Side Chains at the Interface of a Minibinder and the Copper Chaperone PCu(A)C

The starting design is a helical minibinder of 84 residues that lies across several strands and loops of its target, the copper chaperone PCu(A)C from Gammaproteobacteria.

Target sequence: MGRFLLSALLFTALNAQAELIMLDGHVRAMPPGQPNTAAFLQLKNTGTQTITLVGANTPAAKKSEYHTHTMNDKGVMSMSQVPSIEVKPGQVFKFKSGAHHVMLMGLSKPLTPGEKIKLTLQDTQGQNYTYQVPVVSLLDKKPMNHNHHHHHGQE

Starting binder sequence: SEEEDEENLALVEKVIEKKPEEVMDIVMMLWIDTQRGMDAEKLAEALAKYYKVPLRAVRFILRVIKEGDAEKLQKIMEKLYAAQ

Here is the predicted structure of the unmutated complex.
Amino acid sequence: MGRFLLSALLFTALNAQAELIMLDGHVRAMPPGQPNTAAFLQLKNTGTQTITLVGANTPAAKKSEYHTHTMNDKGVMSMSQVPSIEVKPGQVFKFKSGAHHVMLMGLSKPLTPGEKIKLTLQDTQGQNYTYQVPVVSLLDKKPMNHNHHHHHGQE
Amino acid sequence: SEEEDEENLALVEKVIEKKPEEVMDIVMMLWIDTQRGMDAEKLAEALAKYYKVPLRAVRFILRVIKEGDAEKLQKIMEKLYAAQ
């Protein structure tokens, strides 16, 4: 009569996510049938090296790109893909509407407010940074606080 | 006409005062589809309905983008950035 001694060693792989943390983020919900949306993130580099982001992907979309809005000296607006984003040591980099954002193109299904999607950013060194990003609709947006006491810069 | 364009621009500016983030989304999505050579008229209709923004305003934004009217696009974007 054989006896199996099963030693289940549970190895938890520590992900090196701590060097680029997401302080805040959301993906915009869009009408059903709209194939594209955007993610807006606030990222902090807690490490000692500049992180140069060059890629993004999510199972929720066929393609992800970094985009920005720029206006030249003549006031001509341009919205275009940018090949990379640098986040310096200690820097908080904000992707926001009207500035940098992560364009998510070819959505596999409509995104429902309140669900979370997996978003992975990749740097020039091949390091992946993976986040669970909530889907938010402007139809349910919360009021902004327009009156900051003392008018201090937010750090 | 120039007069009609000024009326449409004024309408867009009023919508921005009330719904700046929605109009920024509209510009972003219409821009992407237009740059990819797609017909964005159906998108304009869908976004106007979804965000409850006058279709005439959204169609004017689409026309400004499609025609490359840098002066009117600049005015729209300046109003959007001022509302941030």
């Amino acid at each position: 009569m054989g006896r199996f001694l099963l030693s289940a060693l549970l190895f938890t792989a520590l992900n090196a996510q701590a060097e680029l943390i997401m302080l805040d983020g959301h993906v915009r919900a869009m009408p059903p049938g709209q194939p594209n949306t955007a993610a807006f993130l606030q990222l902090k580099n807690t490490g000692t090296q500049t992180i140069t982001l060059v890629g993004a992907n999510t199972p929720a979309a066929k393609k992800s790109e970094y985009h920005t809005h720029t206006m030249n000296d003549k006031g001509v607006m341009s919205m275009s893909q940018v090949p990379s984003i640098e986040v310096k040591p200690g820097q908080v980099f904000k992707f926001k509407s009207g500035a940098h954002h992560v364009m998510l193109m070819g959505l596999s299904k409509p995104l429902t407010p309140g669900e979370k999607i997996k978003l992975t950013l990749q740097d020039t060194q091949g390091q992946n940074y993976t986040y669970q990003v909530p889907v938010v609709s402007l139809l349910d947006k919360k009021p902004m606080n327009h009156n900051h006491h003392h008018h201090h810069g937010q750090e | 006409s120039e007069e009609e364009d000024e009326e449409n621009l004024a309408l867009v500016e009023k919508v921005i005062e009330k719904k700046p983030e929605e109009v920024m989304d509209i510009v972003m999505m219409l821009w992407i589809d237009t740059q990819r050579g797609m017909d964005a008229e159906k998108l304009a209709e869908a976004l106007a309905k979804y965000y409850k923004v006058p279709l005439r305003a959204v169609r004017f934004i689409l026309r400004v983008i499609k025609e490359g009217d840098a002066e009117k696009l600049q005015k729209i974007m300046e109003k959007l950035y001022a509302a941030q």

Helix 2 of the binder sets Met28, Met29 and Ile32 against a methionine-rich patch around target Met103, while its Asp25 forms a salt bridge with target Arg28. Helix 3 covers the target loops bearing Pro31 and Leu138, and helix 5 rests near target Val76. All structures and binding effects described here are model predictions, and experiments might show otherwise. Each step modifies the parent sequence, meaning the best design so far.

Introducing M24N/R36W is predicted to lower binding to the target. In helix 2, Met24 touches target Ser97 and Gly98, but the shorter Asn24 reaches only Ser97. Trp36 keeps the arginine's contact with target Met105 and adds Asn36 and Gly106. Elsewhere, binder Tyr81 loses its hydrogen bond to the target backbone, and binder Met29 and Leu47 lose some packing, which may outweigh what the tryptophan adds. The parent sequence stands.

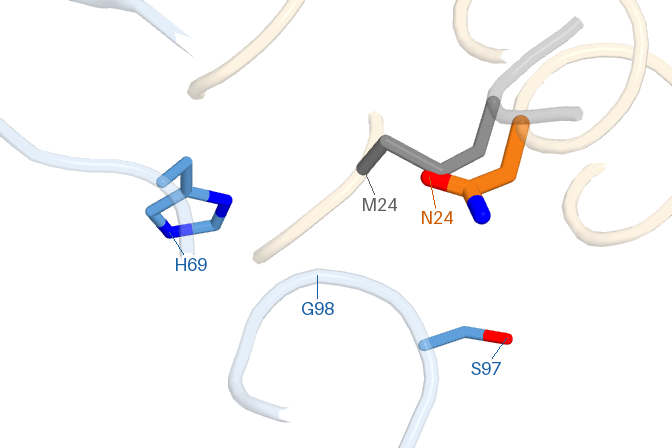
M24N beside target His69, Ser97 and Gly98, with the old side chain gray, the new one orange and target residues blue. These views use one predicted model apiece and draw its polar contacts as dashes; the text goes by what most predictions agree on, which may be fewer bonds.

As a result of M29N/L73F/Q74Y, much of the predicted affinity is lost. In the parent sequence, Met29 nestles among target Met30, Asn36, Thr37 and Met103, while Leu73 and Gln74 of helix 5 lie by target Met77 and Gly75. The variant cannot be placed reliably on the target. A short amide may fill the methionine's space poorly, although the added rings could also interfere.

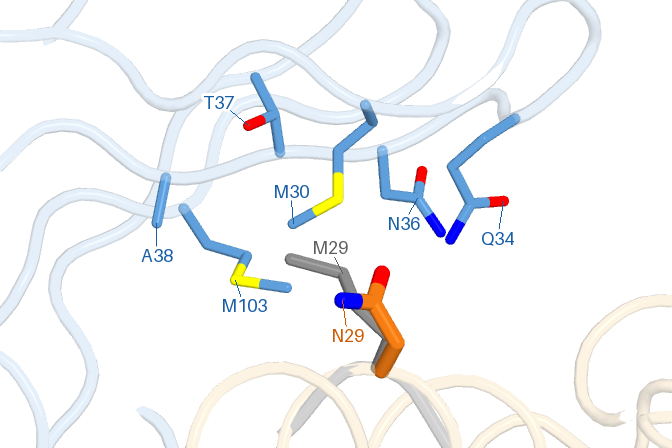
M29N, overlaid on the parent pose, with target Met30, Asn36, Thr37 and Met103.

With E21P/D25N, the modelled hold of the binder on the target loosens greatly. Binder Glu21 normally leans on target Leu138, and Asp25 pairs with target Arg28. No dependable complex emerges for the variant. Asparagine lacks the charge for that salt bridge, and proline constrains the start of helix 2, so either could contribute.

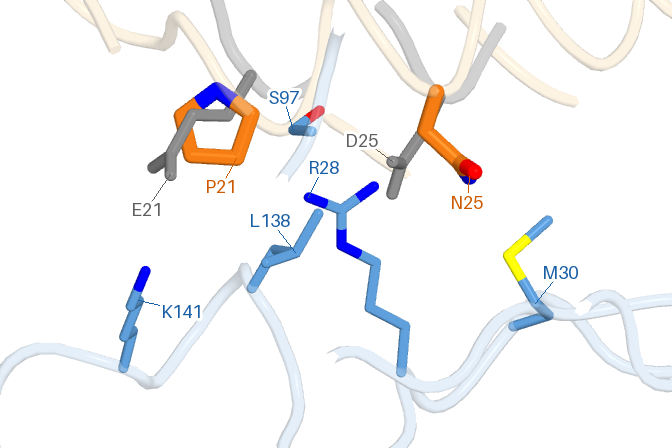
D25N and E21P near target Arg28, Met30 and Leu138.

Introducing W31I/Y50E/Q74R is expected to lower binding sharply. Binder Trp31 covers target Ser78 and Met79, Tyr50 covers target Met30, Pro31 and Leu139, and Gln74 touches target Gly75. The variant's position is uncertain. It plausibly suffers from losing both rings and bringing a carboxylate to a nonpolar surface.

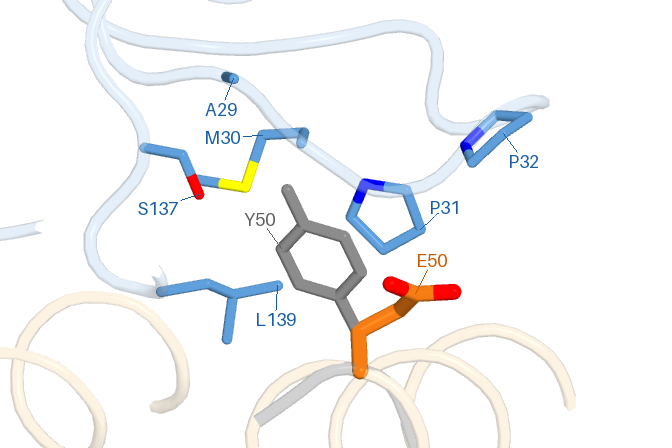
Y50E, overlaid on the parent pose, with target Met30, Pro31 and Leu139.

As a result of I32F/G68E, predicted affinity is gained. Binder Ile32 contacts target His67, Met79 and Met103, whereas Phe32 spreads over Asn36, His67, Met103 and Met105. Binder Met28 also reaches target Phe40, although binder Met29 leaves target Met103 and the binder's Trp31 and Asp33 lose hydrogen bonds. Loop position 68 makes no lasting contact before or after. The ring, well suited to methionine and histidine neighbours, is thus the likelier cause, though it is not tested alone. This variant becomes the parent sequence.

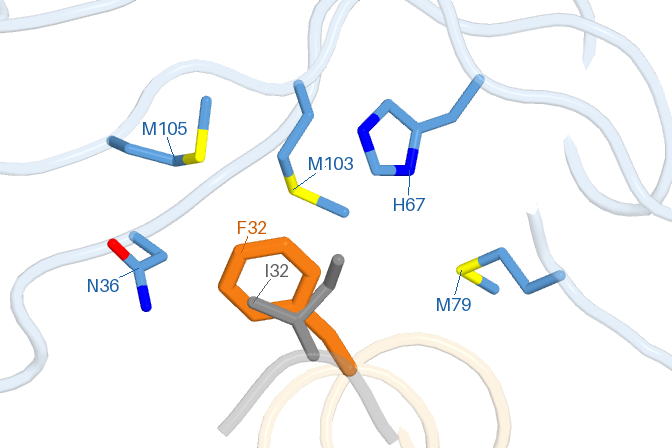
I32F among target Asn36, His67, Met79, Met103 and Met105.

With M28Q/R56K/Y81K, the computed hold becomes far looser. Binder Met28 fills a pocket of target Ala38, Phe40, Met79, His101 and Met103, of which Gln28 retains only Met79. Lys81 gives up the tyrosine's packing against target Met77 and Gly98 and its backbone hydrogen bond. Position 56 in helix 4 stays clear of the target, so the other substitutions probably account for the loss.

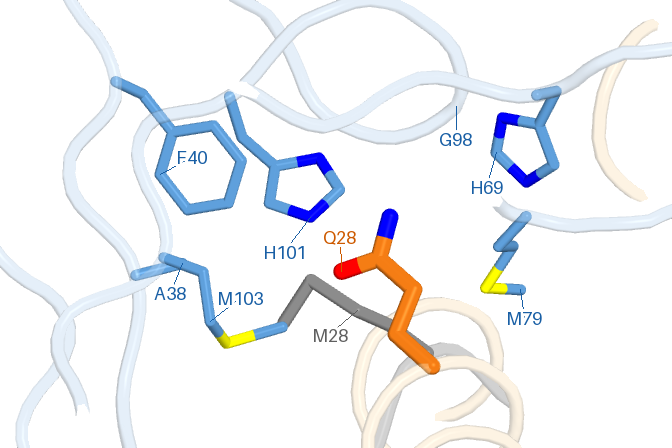
M28Q with target Ala38, Phe40, Met79, His101 and Met103.

Introducing E21Y/M28K is predicted to weaken binding greatly. Binder Glu21, which in this parent sequence pairs with target Lys141, loses its charge, and the nonpolar Met28 acquires one. No convincing binding arrangement is found. The cost of burying lysine in a largely hydrophobic pocket is a reasonable explanation.

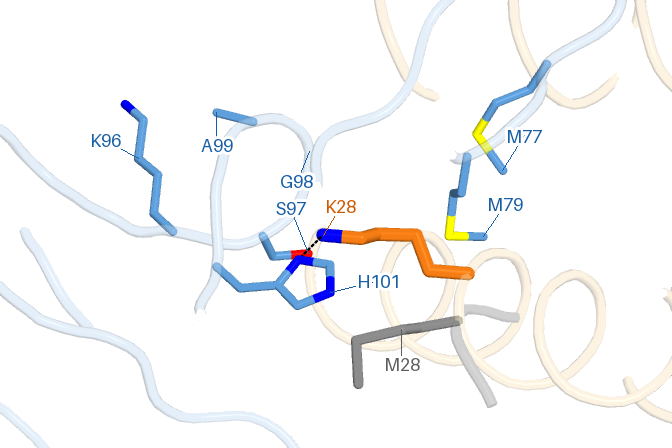
M28K near target Met79, Gly98 and His101.

As a result of E21I/L47P, computed affinity falls steeply. Isoleucine cannot reproduce the salt bridge from binder Glu21 to target Lys141. Proline replaces a leucine that rests on target Pro31 and, having no backbone amide hydrogen, may distort helix 3. The variant's placement is too doubtful to assign new contacts.

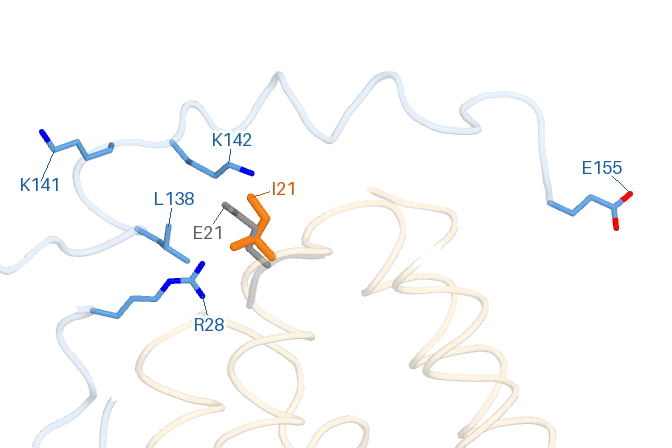
E21I near target Arg28, Leu138 and Lys141.

With A46D/Y51R, the hold is expected to loosen severely. In helix 3, Ala46 grazes target Pro31 and Gln34, and Tyr51 lies against target Leu138. The variant settles into no clear orientation, perhaps because both substitutions put charge beside nonpolar side chains. The parent sequence remains the I32F/G68E design.

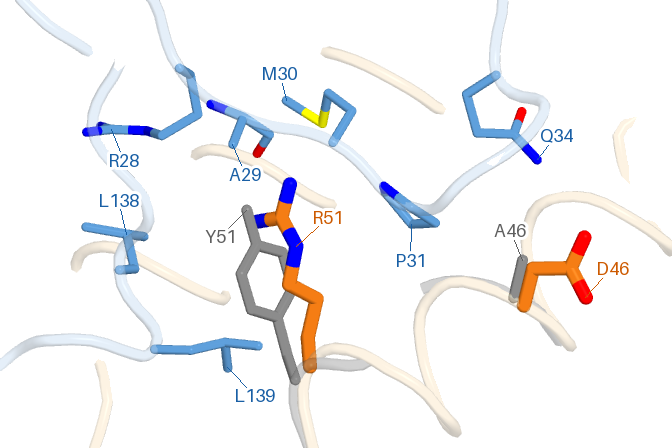
Y51R and A46D, overlaid on the parent pose, with target Pro31, Gln34 and Leu138.

Introducing E22Q/L43M/L47Y raises predicted binding. Binder Gln22 stays on target Leu138 and exchanges a salt bridge with target Lys141 for a hydrogen bond to the Leu138 backbone. In helix 3, Met43 touches target Gln34 as leucine did, while Tyr47 keeps the contact with target Pro31 and adds a hydrogen bond to Gln34. Binder Asp33 also bonds to Gln34, though binder Tyr50 loses a bond to target Ser137. Better polar pairing with the Gln34 loop may explain the gain, and all three substitutions are carried forward.

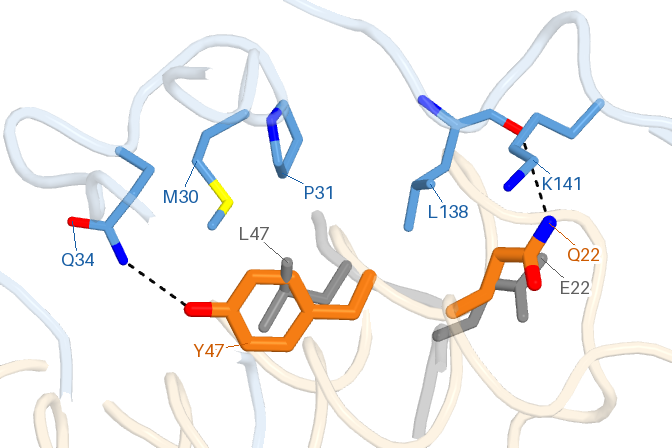
L47Y and E22Q with target Pro31, Gln34, Leu138 and Lys141.

As a result of E21D/Y47A, a large part of the modelled affinity is lost. Binder Asp21 preserves the contact with target Leu138 and the salt bridge to Lys141. Ala47, however, scarcely reaches target Pro31 and has no hydroxyl to offer Gln34. Binder Met28 also withdraws from target Ala38, Phe40 and His101 toward His69, suggesting that changes at the rim can unseat the centre.

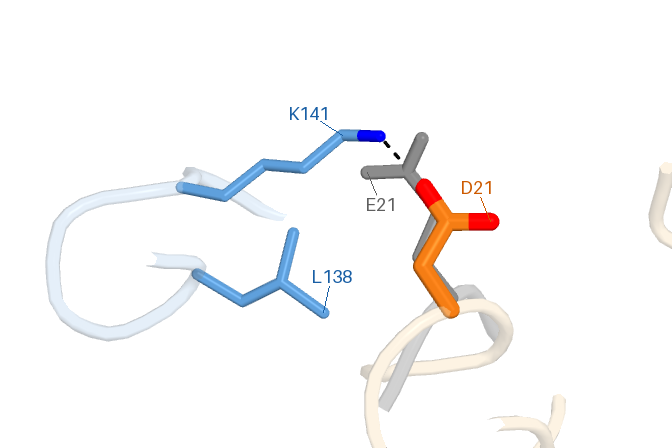
E21D beside target Leu138 and Lys141.

With D25Q/F32Y, the predicted hold loosens greatly. Binder Gln25 makes a hydrogen bond to target Arg28 in place of the salt bridge. Tyr32 bonds to target His67 and His101 but leaves Asn36 and Met105, and binder Met28 loses target Ala38 and Phe40. The new hydrogen bonds apparently fail to repay the lost charge pairing and packing.

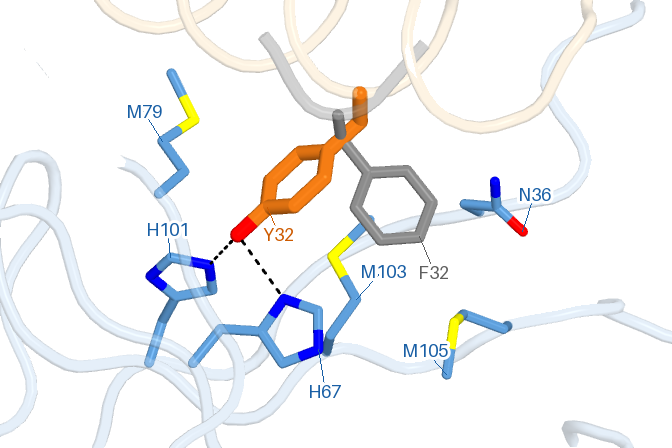
F32Y among target His67, Met79, His101 and Met103.

Introducing Y47P/E68R is computed to lower binding sharply. Binder Pro47 only brushes target Pro31, drops the hydrogen bond to Gln34 and may strain helix 3. Binder Glu68 touches target Val76 in this parent sequence, whereas Arg68 finds no stable partner. Once more, binder Met28 slips away from target Phe40.

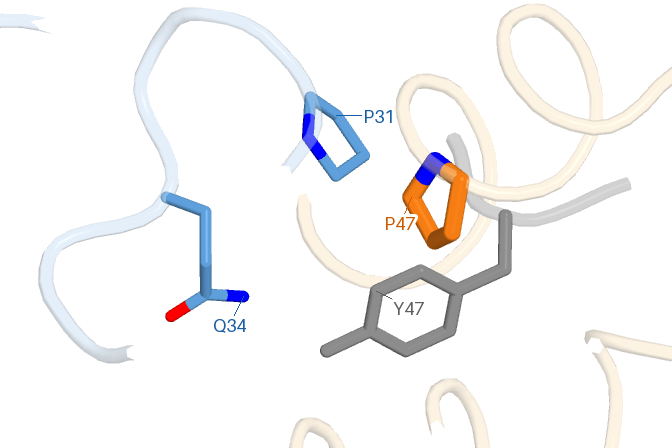
Y47P beside target Pro31 and Gln34.

As a result of K19G/E21M/F32L, much predicted affinity is lost. The smaller binder Leu32 keeps target Asn36, Met79 and Met103 but misses His67 and Met105. Binder Met21 touches target Leu138 and Met144 without the salt bridge to Lys141. Loop position 19 stays off the interface, although glycine could add flexibility there. Any of these changes may contribute.

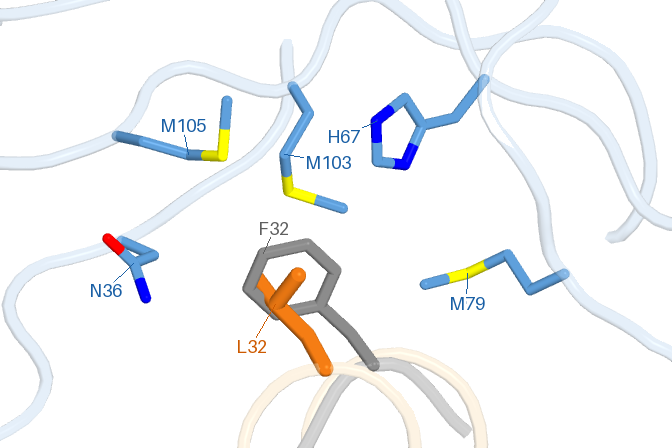
F32L among target Asn36, His67, Met79, Met103 and Met105.

With F32W/Y50I, the modelled hold is far weaker, and no trustworthy bound structure results. Tryptophan may be too bulky for the site of binder Phe32, while isoleucine probably cannot span target Met30, Pro31, Pro32 and Leu139 as binder Tyr50 does. The parent sequence is again retained.

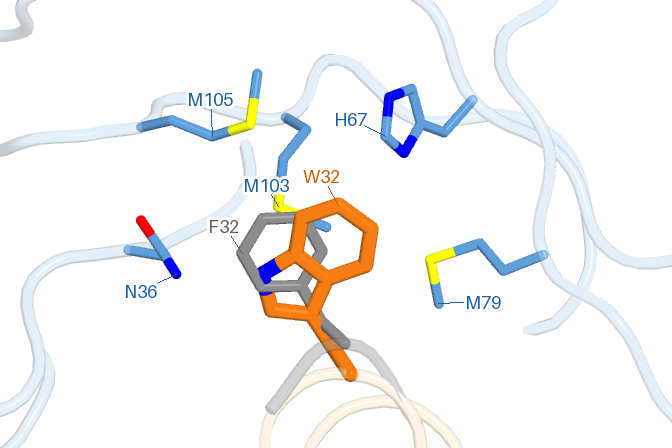
F32W with target Asn36, His67, Met79, Met103 and Met105.

Introducing Q22K/L73V is predicted to raise binding. Binder Lys22 stays against target Leu138 but loses the backbone hydrogen bond. In helix 5, Val73 touches target Val76 as well as Met77, which leucine already reached. Binder Gln35 and Tyr81 gain hydrogen bonds to target Ser78 and His69, respectively, and binder Glu68 forms a salt bridge with target Lys74. The smaller valine may let this flank settle closer, although its effect cannot be separated from that of the lysine. Both substitutions are kept.

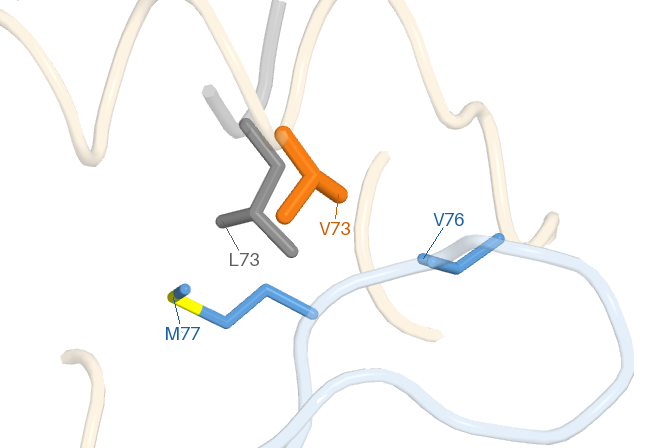
L73V beside target Val76 and Met77.

This last variant is the best design overall. It differs from the start by E22K/I32F/L43M/L47Y/G68E/L73V and is predicted to bind far better, through a confidently modelled interface.

Final binder sequence: SEEEDEENLALVEKVIEKKPEKVMDIVMMLWFDTQRGMDAEKMAEAYAKYYKVPLRAVRFILRVIKEEDAEKVQKIMEKLYAAQ

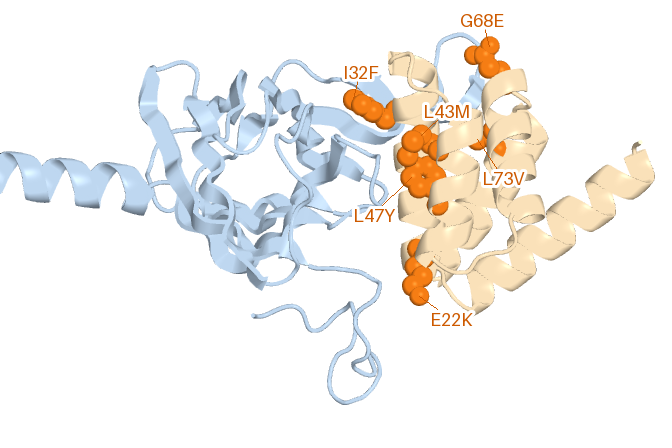
The final complex, with the target pale blue, the binder pale orange and side chains that differ from the start as orange spheres.

Because every step combines substitutions, the preferences of single positions are inferences. At the centre, the predictions favor a hydrophobic face on binder helix 2, with Met28 reaching target Ala38, Phe40 and His101, flanked by Met29 and Trp31. Phenylalanine is preferred at position 32, where designs with isoleucine, leucine, tyrosine or tryptophan fare worse. Around this core, they favor an acidic Asp25 opposite target Arg28, tyrosines at binder positions 47, 50 and 51 over the target's Pro31 and Leu138 loops, and hydrogen bond partners for target Gln34. On the other flank they favor a compact Val73, with Glu68 near target Lys74 and Tyr81 near target Gly98. Binder position 22 accepts polar side chains of differing charge. The predictions argue against polar or charged replacements for the core methionines, proline in the contacting helices, new charges on the contact face of helix 3, and hydrogen bonds gained at the expense of central packing.